# Redesigning a nanobody against a SoxZ domain protein

The target is a sulphur oxidation protein SoxZ domain-containing protein from unclassified Nitrospirota.

Target sequence: MAQVTAPTIILKSGYKKGNNVEVRVKVKYNSTTGLKFVDGKFLPADKPADYISKVEIFYGKELVSQFDLTAATSPNPLFRFRLTLDRAEPIKAVVTNNGGQKAETAQAVSF

Starting nanobody, numbered sequentially along the chain: DVQLVESGGGLVQPGGSLRLSCAASESVIGLYYMAWYRQGPGEQRELVAVILSPRNIKYADSVKGRFTISRDNAKNMVYLLMSNLRPEDTAVYYCNRLLESPWGQGTQVTVSS

The two are predicted to dock like this:
């Protein structure tokens, strides 16, 4: 399994209380699909699929977005979602690989 | 979850061409390896082509050099351009994220004189 590391939260500066903004979350992960391509044929890989299977987004203590993913997920995925920034609580992203390993990052929100 | 709708099939003569389209319901199609599959009469479904990016494409030997997979992530579309079609290409063609179910309705391609 590749190493799960803390995701990167990207939030543009200049937001005001009550703004609906786009938030991006980048995950550095060298994933594999469990499929190999040999001599013009698609075959099961020798290694099982290894990918980011879930991303959870919290605003304060509230779960506000969740991405459930599959072995088809690209390496180094980028997630986008919109969030209304109506309180001074952090945005937290928790990423989980299909082996259950987790990492997280939090981004402060202030007005 | 992503919903995928295939279209563009039809009846074509041997040596002809068709362009299949796959419309996705979500703008995040670029997160995934996307694939075309086909299932001929009485046959099992087989993987035909896989795309992640323009530089990461694979084709089954049976179609290499005749079929071209492409995608337009801005339009949430995946395409399969089929050239020099043969009777053995007759099948229902399906689009999906790589190695996933369930399947859509597919689009029928029939190659006959």

Every structure and outcome here comes from a prediction model, and no binding was measured.

1. The first variant is L52I+K58Y, both in the binder's CDR2. Leu52 rests against the target's Ser74 and Pro75, while Lys58 lies against the target's Phe37 and Phe42. After these replacements, the binder is predicted to hold on far more loosely than its parent, the starting design. The model cannot place it reliably. Earlier branching at 52 or a bulky ring at 58 might disturb the fit, but their effects cannot be separated.

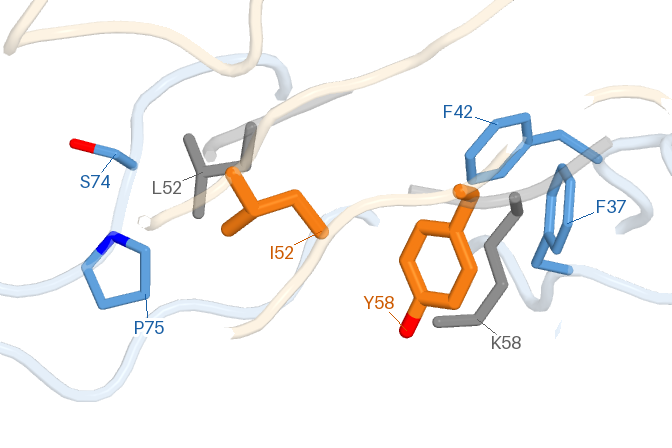
L52I+K58Y near the target's Phe37, Phe42, Ser74 and Pro75, with old side chains in gray, new ones in orange and target residues in blue. Only one of the repeated predictions is pictured each time, with dashes for its possible hydrogen bonds; only those that persist from model to model count as bonds in the text.

2. Y32Q changes a CDR1 tyrosine that leans on the target's Ala72 and Thr73. Predicted affinity is lower than the parent's. The glutamine keeps the Ala72 contact and hydrogen-bonds to the target's Thr70, but loses Thr73. A flexible polar chain seems a poor substitute for a flat ring against this loop.

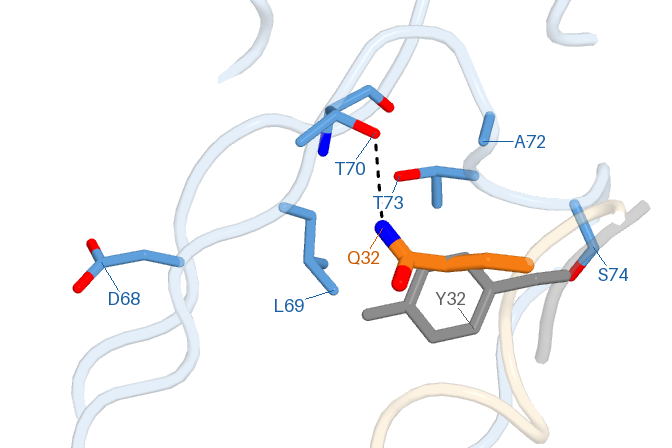
Y32Q beside the target's Leu69, Thr70, Ala72 and Thr73.

3. Y59Q replaces a CDR2 tyrosine that only grazes the target's Phe37, Gly40 and Phe42. Set against the parent, this variant is a much weaker binder in the model. Gln59 no longer reaches Phe42. Elsewhere, the binder's Asp61 loses its backbone hydrogen bond and contact with Gly40, and its Leu52 leaves the target's Ser74. CDR1 gains a hydrogen bond to Ser74 and a contact with the target's Ala72, but these apparently do not make up for the losses.

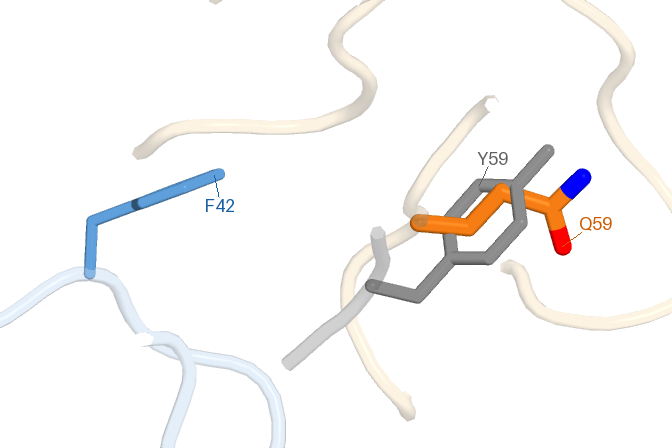
Y59Q with the target's Phe42.

4. Y59F removes just the hydroxyl from the same peripheral tyrosine. Incorporating it is predicted to reduce affinity sharply. Phe59 still brushes the target's Phe37 and Gly40 but, like glutamine, misses Phe42. So small a change in contacts does not explain so large a drop.

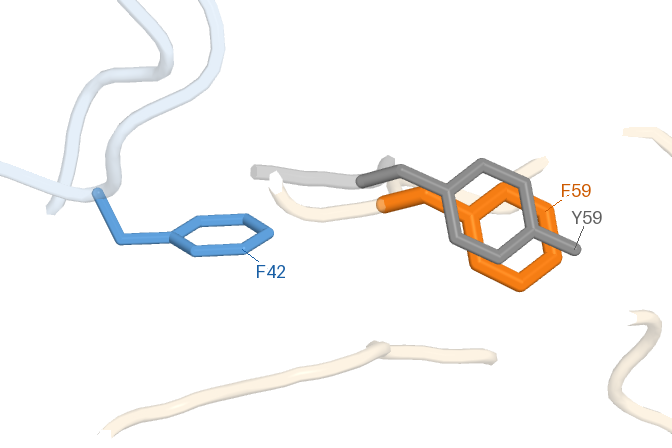
Y59F with the target's Phe42.

5. Y32K+Y59D puts charges in place of both tyrosines, one against the target's Ala72 and Thr73, the other skimming its Phe37, Gly40 and Phe42. The modelled grip is far looser than the parent's, and no dependable binding position emerges. Charged groups are costly to bury against uncharged surfaces, which could matter at either site.

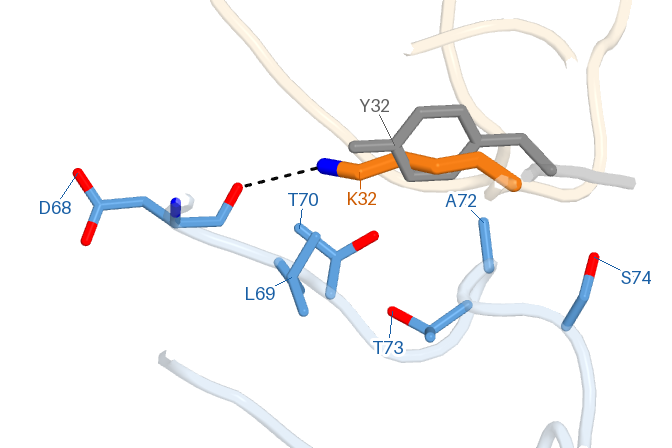
Y32K, one of the two replacements, beside the target's Leu69, Thr70, Ala72 and Thr73.

6. Y32F+Y59V again changes the tyrosine on the target's Ala72 and Thr73 and the one at the edge of its Phe37, Gly40 and Phe42. Predicted affinity is higher, and this variant becomes the parent. Phe32 keeps both contacts and adds the target's Leu69, a natural partner for a nonpolar ring. Val59 retains all three light contacts, including the one with Phe42 that glutamine and phenylalanine lose. Either replacement, or both, could account for the gain.

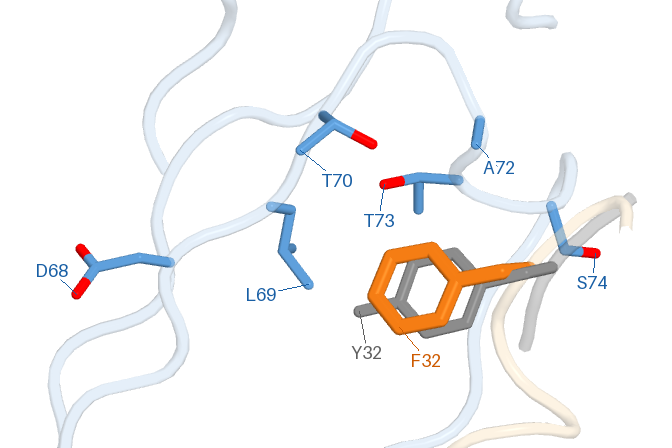
Y32F, one of the two replacements, beside the target's Leu69, Ala72 and Thr73.

7. L99F enlarges a CDR3 leucine that sits against the target's Leu35. The variant is predicted to be a far weaker binder than the parent, and the model finds no convincing way to dock it. Both side chains are hydrophobic, so the likely trouble is the ring's size or shape.

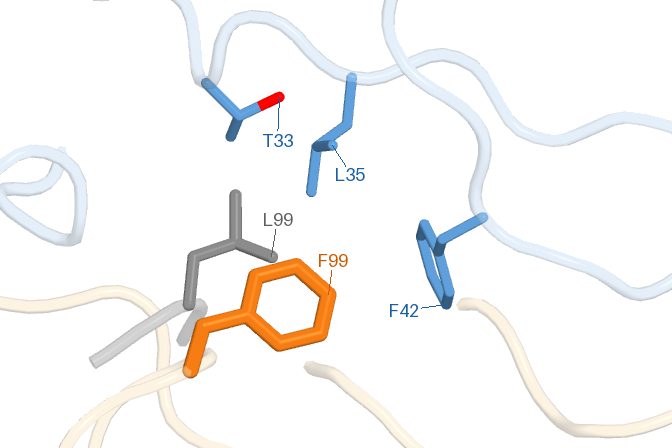
L99F near the target's Thr33, Leu35 and Phe42.

8. F32W swaps the ring that covers the target's Leu69, Ala72 and Thr73 for a larger one. Incorporating it is expected to cut affinity steeply. The binder's placement becomes uncertain, perhaps because a site that accommodates one ring has no room for two fused rings.

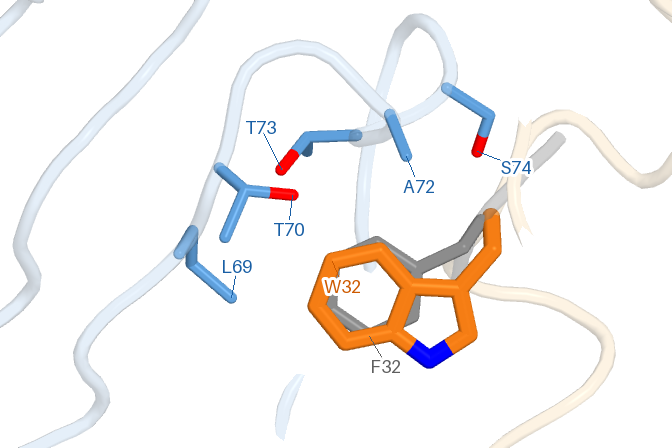
F32W beside the target's Leu69, Ala72 and Thr73.

9. Y33M alters the next CDR1 residue, which contacts the target's Thr33, Ala72 and Pro75 and shares a backbone hydrogen bond with Ala72. The binder is predicted to hold on much more loosely than the parent. Methionine preserves all of this except the Pro75 contact. The binder's Leu52 also loses the target's Ser74, while its Leu31 gains a backbone hydrogen bond there. Aromatic rings pair well with proline, so the missing ring is a plausible cause.

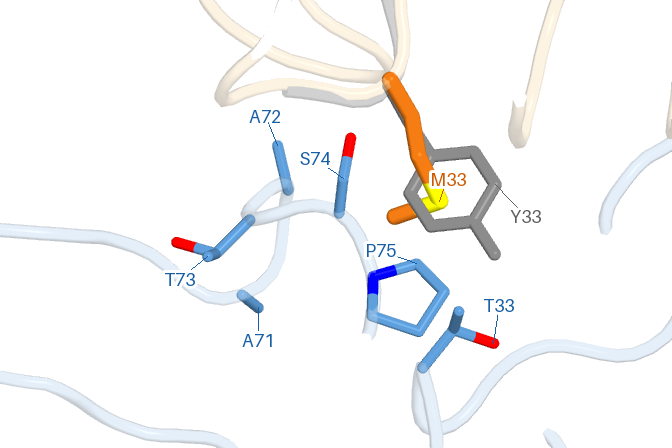
Y33M among the target's Thr33, Ala72, Ser74 and Pro75.

10. L52H+L98M replaces the CDR2 leucine on the target's Ser74 and a CDR3 leucine nestled against the target's Thr33 and Leu35. Computed affinity is far below the parent's, with no trustworthy complex to inspect. Histidine brings polarity and methionine brings flexibility, and either might unsettle a snug leucine contact.

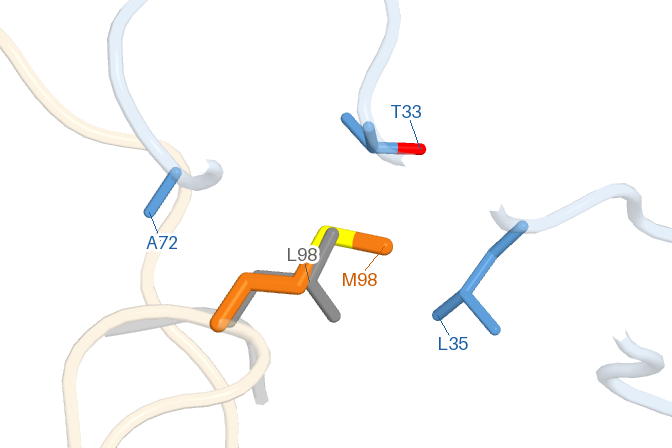
L98M, one of the two replacements, near the target's Thr33, Leu35 and Ala72.

11. L98M+E100H pairs that replacement by the target's Thr33 and Leu35 with one at the binder's Glu100, which touches and hydrogen-bonds to the target's Thr70. This variant is a far weaker predicted binder than the parent, and its docking is unresolved. Sharing L98M with the previous variant makes methionine a suspect, though it is never tested alone.

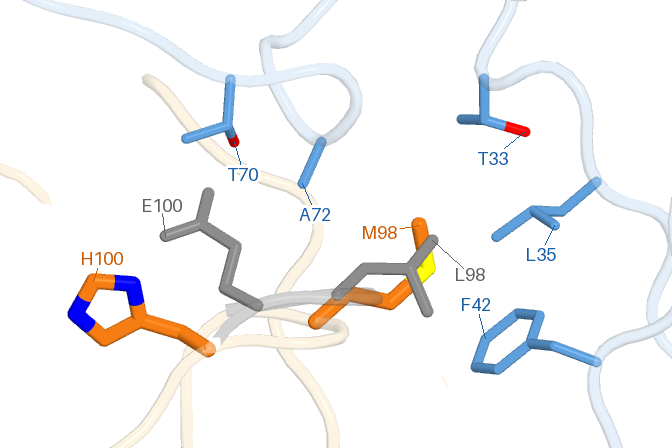
L98M+E100H near the target's Thr33, Leu35, Thr70 and Ala72.

12. F32L trades the ring on the target's Leu69, Ala72 and Thr73 for a smaller hydrophobic side chain. Incorporating it is predicted to reduce affinity. Leucine loses Leu69 and only skims the other two. The binder's Leu31 gains a backbone hydrogen bond to the target's Ser74, and its Ala60 meets the target's Phe42, but neither seems to replace the ring's broad coverage.

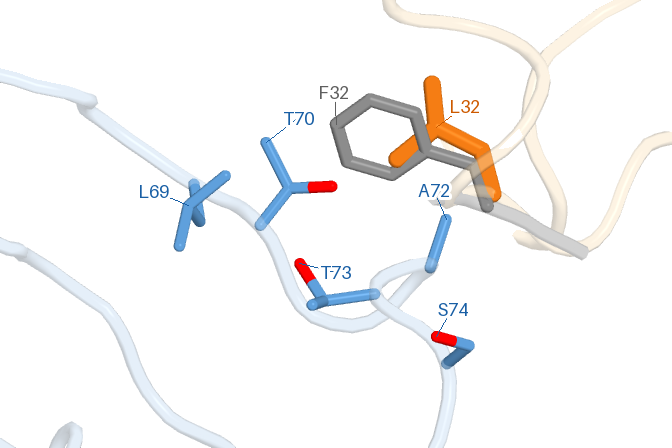
F32L beside the target's Leu69, Ala72 and Thr73.

13. L52V shortens the binder's leucine against the target's Ser74. Afterwards, the modelled hold is looser than the parent's. Valine still reaches Ser74, the binder's Leu31 gains a backbone hydrogen bond to it, and the binder's Tyr33 adds contacts with the target's Thr73 and Ser74. These contacts do not account for the decline.

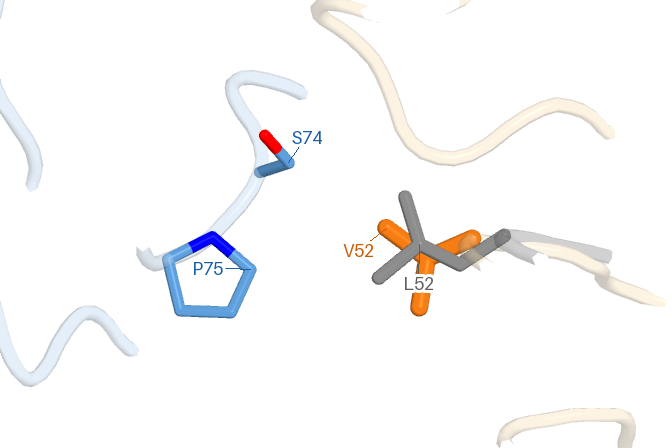
L52V next to the target's Ser74 and Pro75.

14. E100D shortens the CDR3 glutamate that touches and hydrogen-bonds to the target's Thr70. Predicted affinity is higher, and this variant becomes the parent. Aspartate keeps the negative charge but gives up the hydrogen bond and only just reaches Thr70. The contacts offer no explanation for the gain, though they suggest that this bond is dispensable.

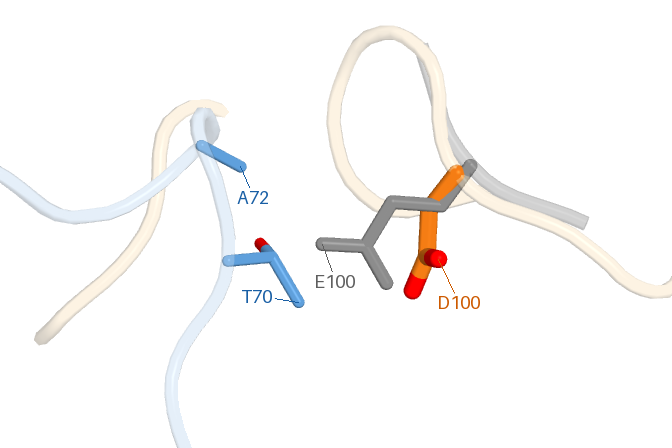
E100D near the target's Thr70 and Ala72.

15. Y33A+K58I changes the tyrosine spanning the target's Thr33, Ala72 and Pro75, along with the lysine on its Phe37 and Phe42. Against the parent, the variant is expected to be a much weaker binder, and the model cannot settle on a placement. Alanine removes the ring, while isoleucine lacks lysine's reach and the positive charge that can interact with aromatic faces. Either loss may contribute.

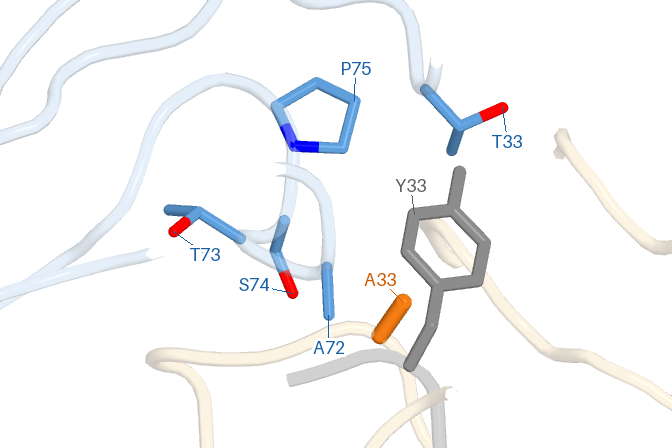
Y33A, one of the two replacements, among the target's Thr33, Ala72 and Pro75.

16. F32V puts a short, branched side chain where the ring meets the target's Leu69, Ala72 and Thr73. Incorporating it is predicted to lower affinity greatly. Of the three, valine contacts only Ala72, although the binder's Leu31 gains a backbone hydrogen bond to the target's Ser74. The drop exceeds that with leucine, which suggests that being hydrophobic is not enough without the size to cover this loop.

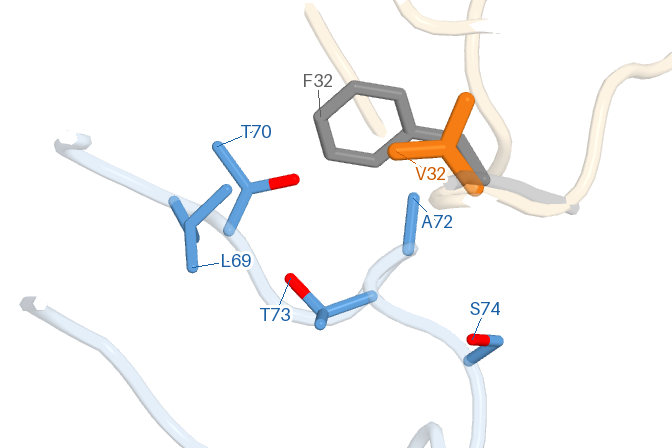
F32V beside the target's Leu69, Ala72 and Thr73.

17. Y33V+K58V places valines at the binder's Tyr33, against the target's Thr33, Ala72 and Pro75, and at its Lys58, against the target's Phe37 and Phe42. The binder is predicted to hold on far more loosely than the parent, with no reliable bound arrangement. Valine is probably too short at one or both sites.

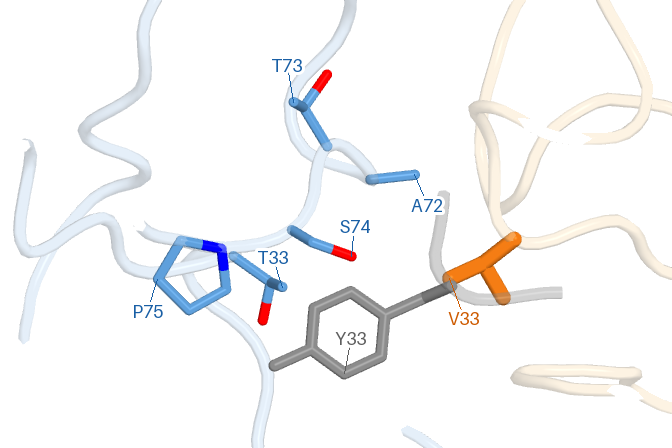
Y33V, one of the two replacements, among the target's Thr33, Ala72 and Pro75.

The best design overall is variant 14, which carries Y32F+Y59V+E100D. It is predicted to bind far better than the starting nanobody, and its interface is modelled with confidence.

Final sequence: DVQLVESGGGLVQPGGSLRLSCAASESVIGLFYMAWYRQGPGEQRELVAVILSPRNIKVADSVKGRFTISRDNAKNMVYLLMSNLRPEDTAVYYCNRLLDSPWGQGTQVTVSS

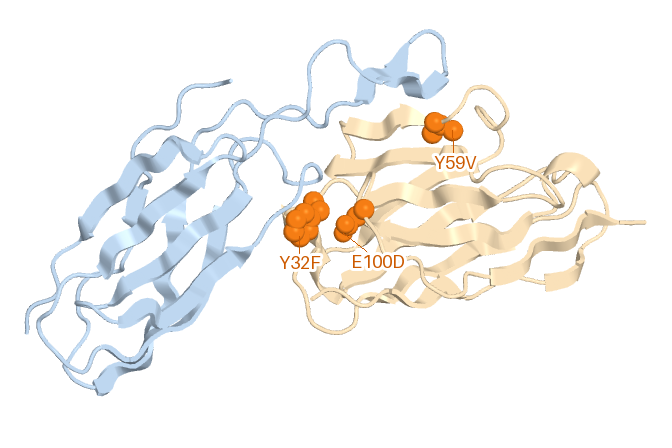
The whole final complex, with the target in pale blue, the binder in pale orange and the side chains changed by Y32F+Y59V+E100D as orange spheres.

For this target, the predictions favor two neighboring aromatic residues in the binder's CDR1: phenylalanine at 32, covering the target's Leu69, Ala72 and Thr73, and tyrosine at 33, reaching the target's Thr33, Ala72 and Pro75. Backbone hydrogen bonds join the binder's Leu31, Tyr33 and Asp61 to the target's Ser74, Ala72 and Gly40, respectively. The binder's Leu31 also meets the target's Phe79, and its Leu52 rests on Ser74.

On the target's strands, Phe42 is met by the binder's Leu47, Val50 and Lys58, with the lysine also reaching Phe37. The binder's Leu98 covers the target's Thr33 and Leu35. The predictions favor keeping Lys58 and Leu98, although both are changed only in pairs and Leu47 and Val50 are untested. At the binder's periphery, they favor aspartate at 100 and, alongside Phe32, valine at 59.

The choices to avoid, on this computed evidence, are smaller, more polar or bulkier side chains at binder position 32, losing the ring at 33, shortening Leu52, glutamine or phenylalanine at 59, and phenylalanine at 99. Overall, the model appears to reward a close fit of side chain to surface more than an extra hydrogen bond.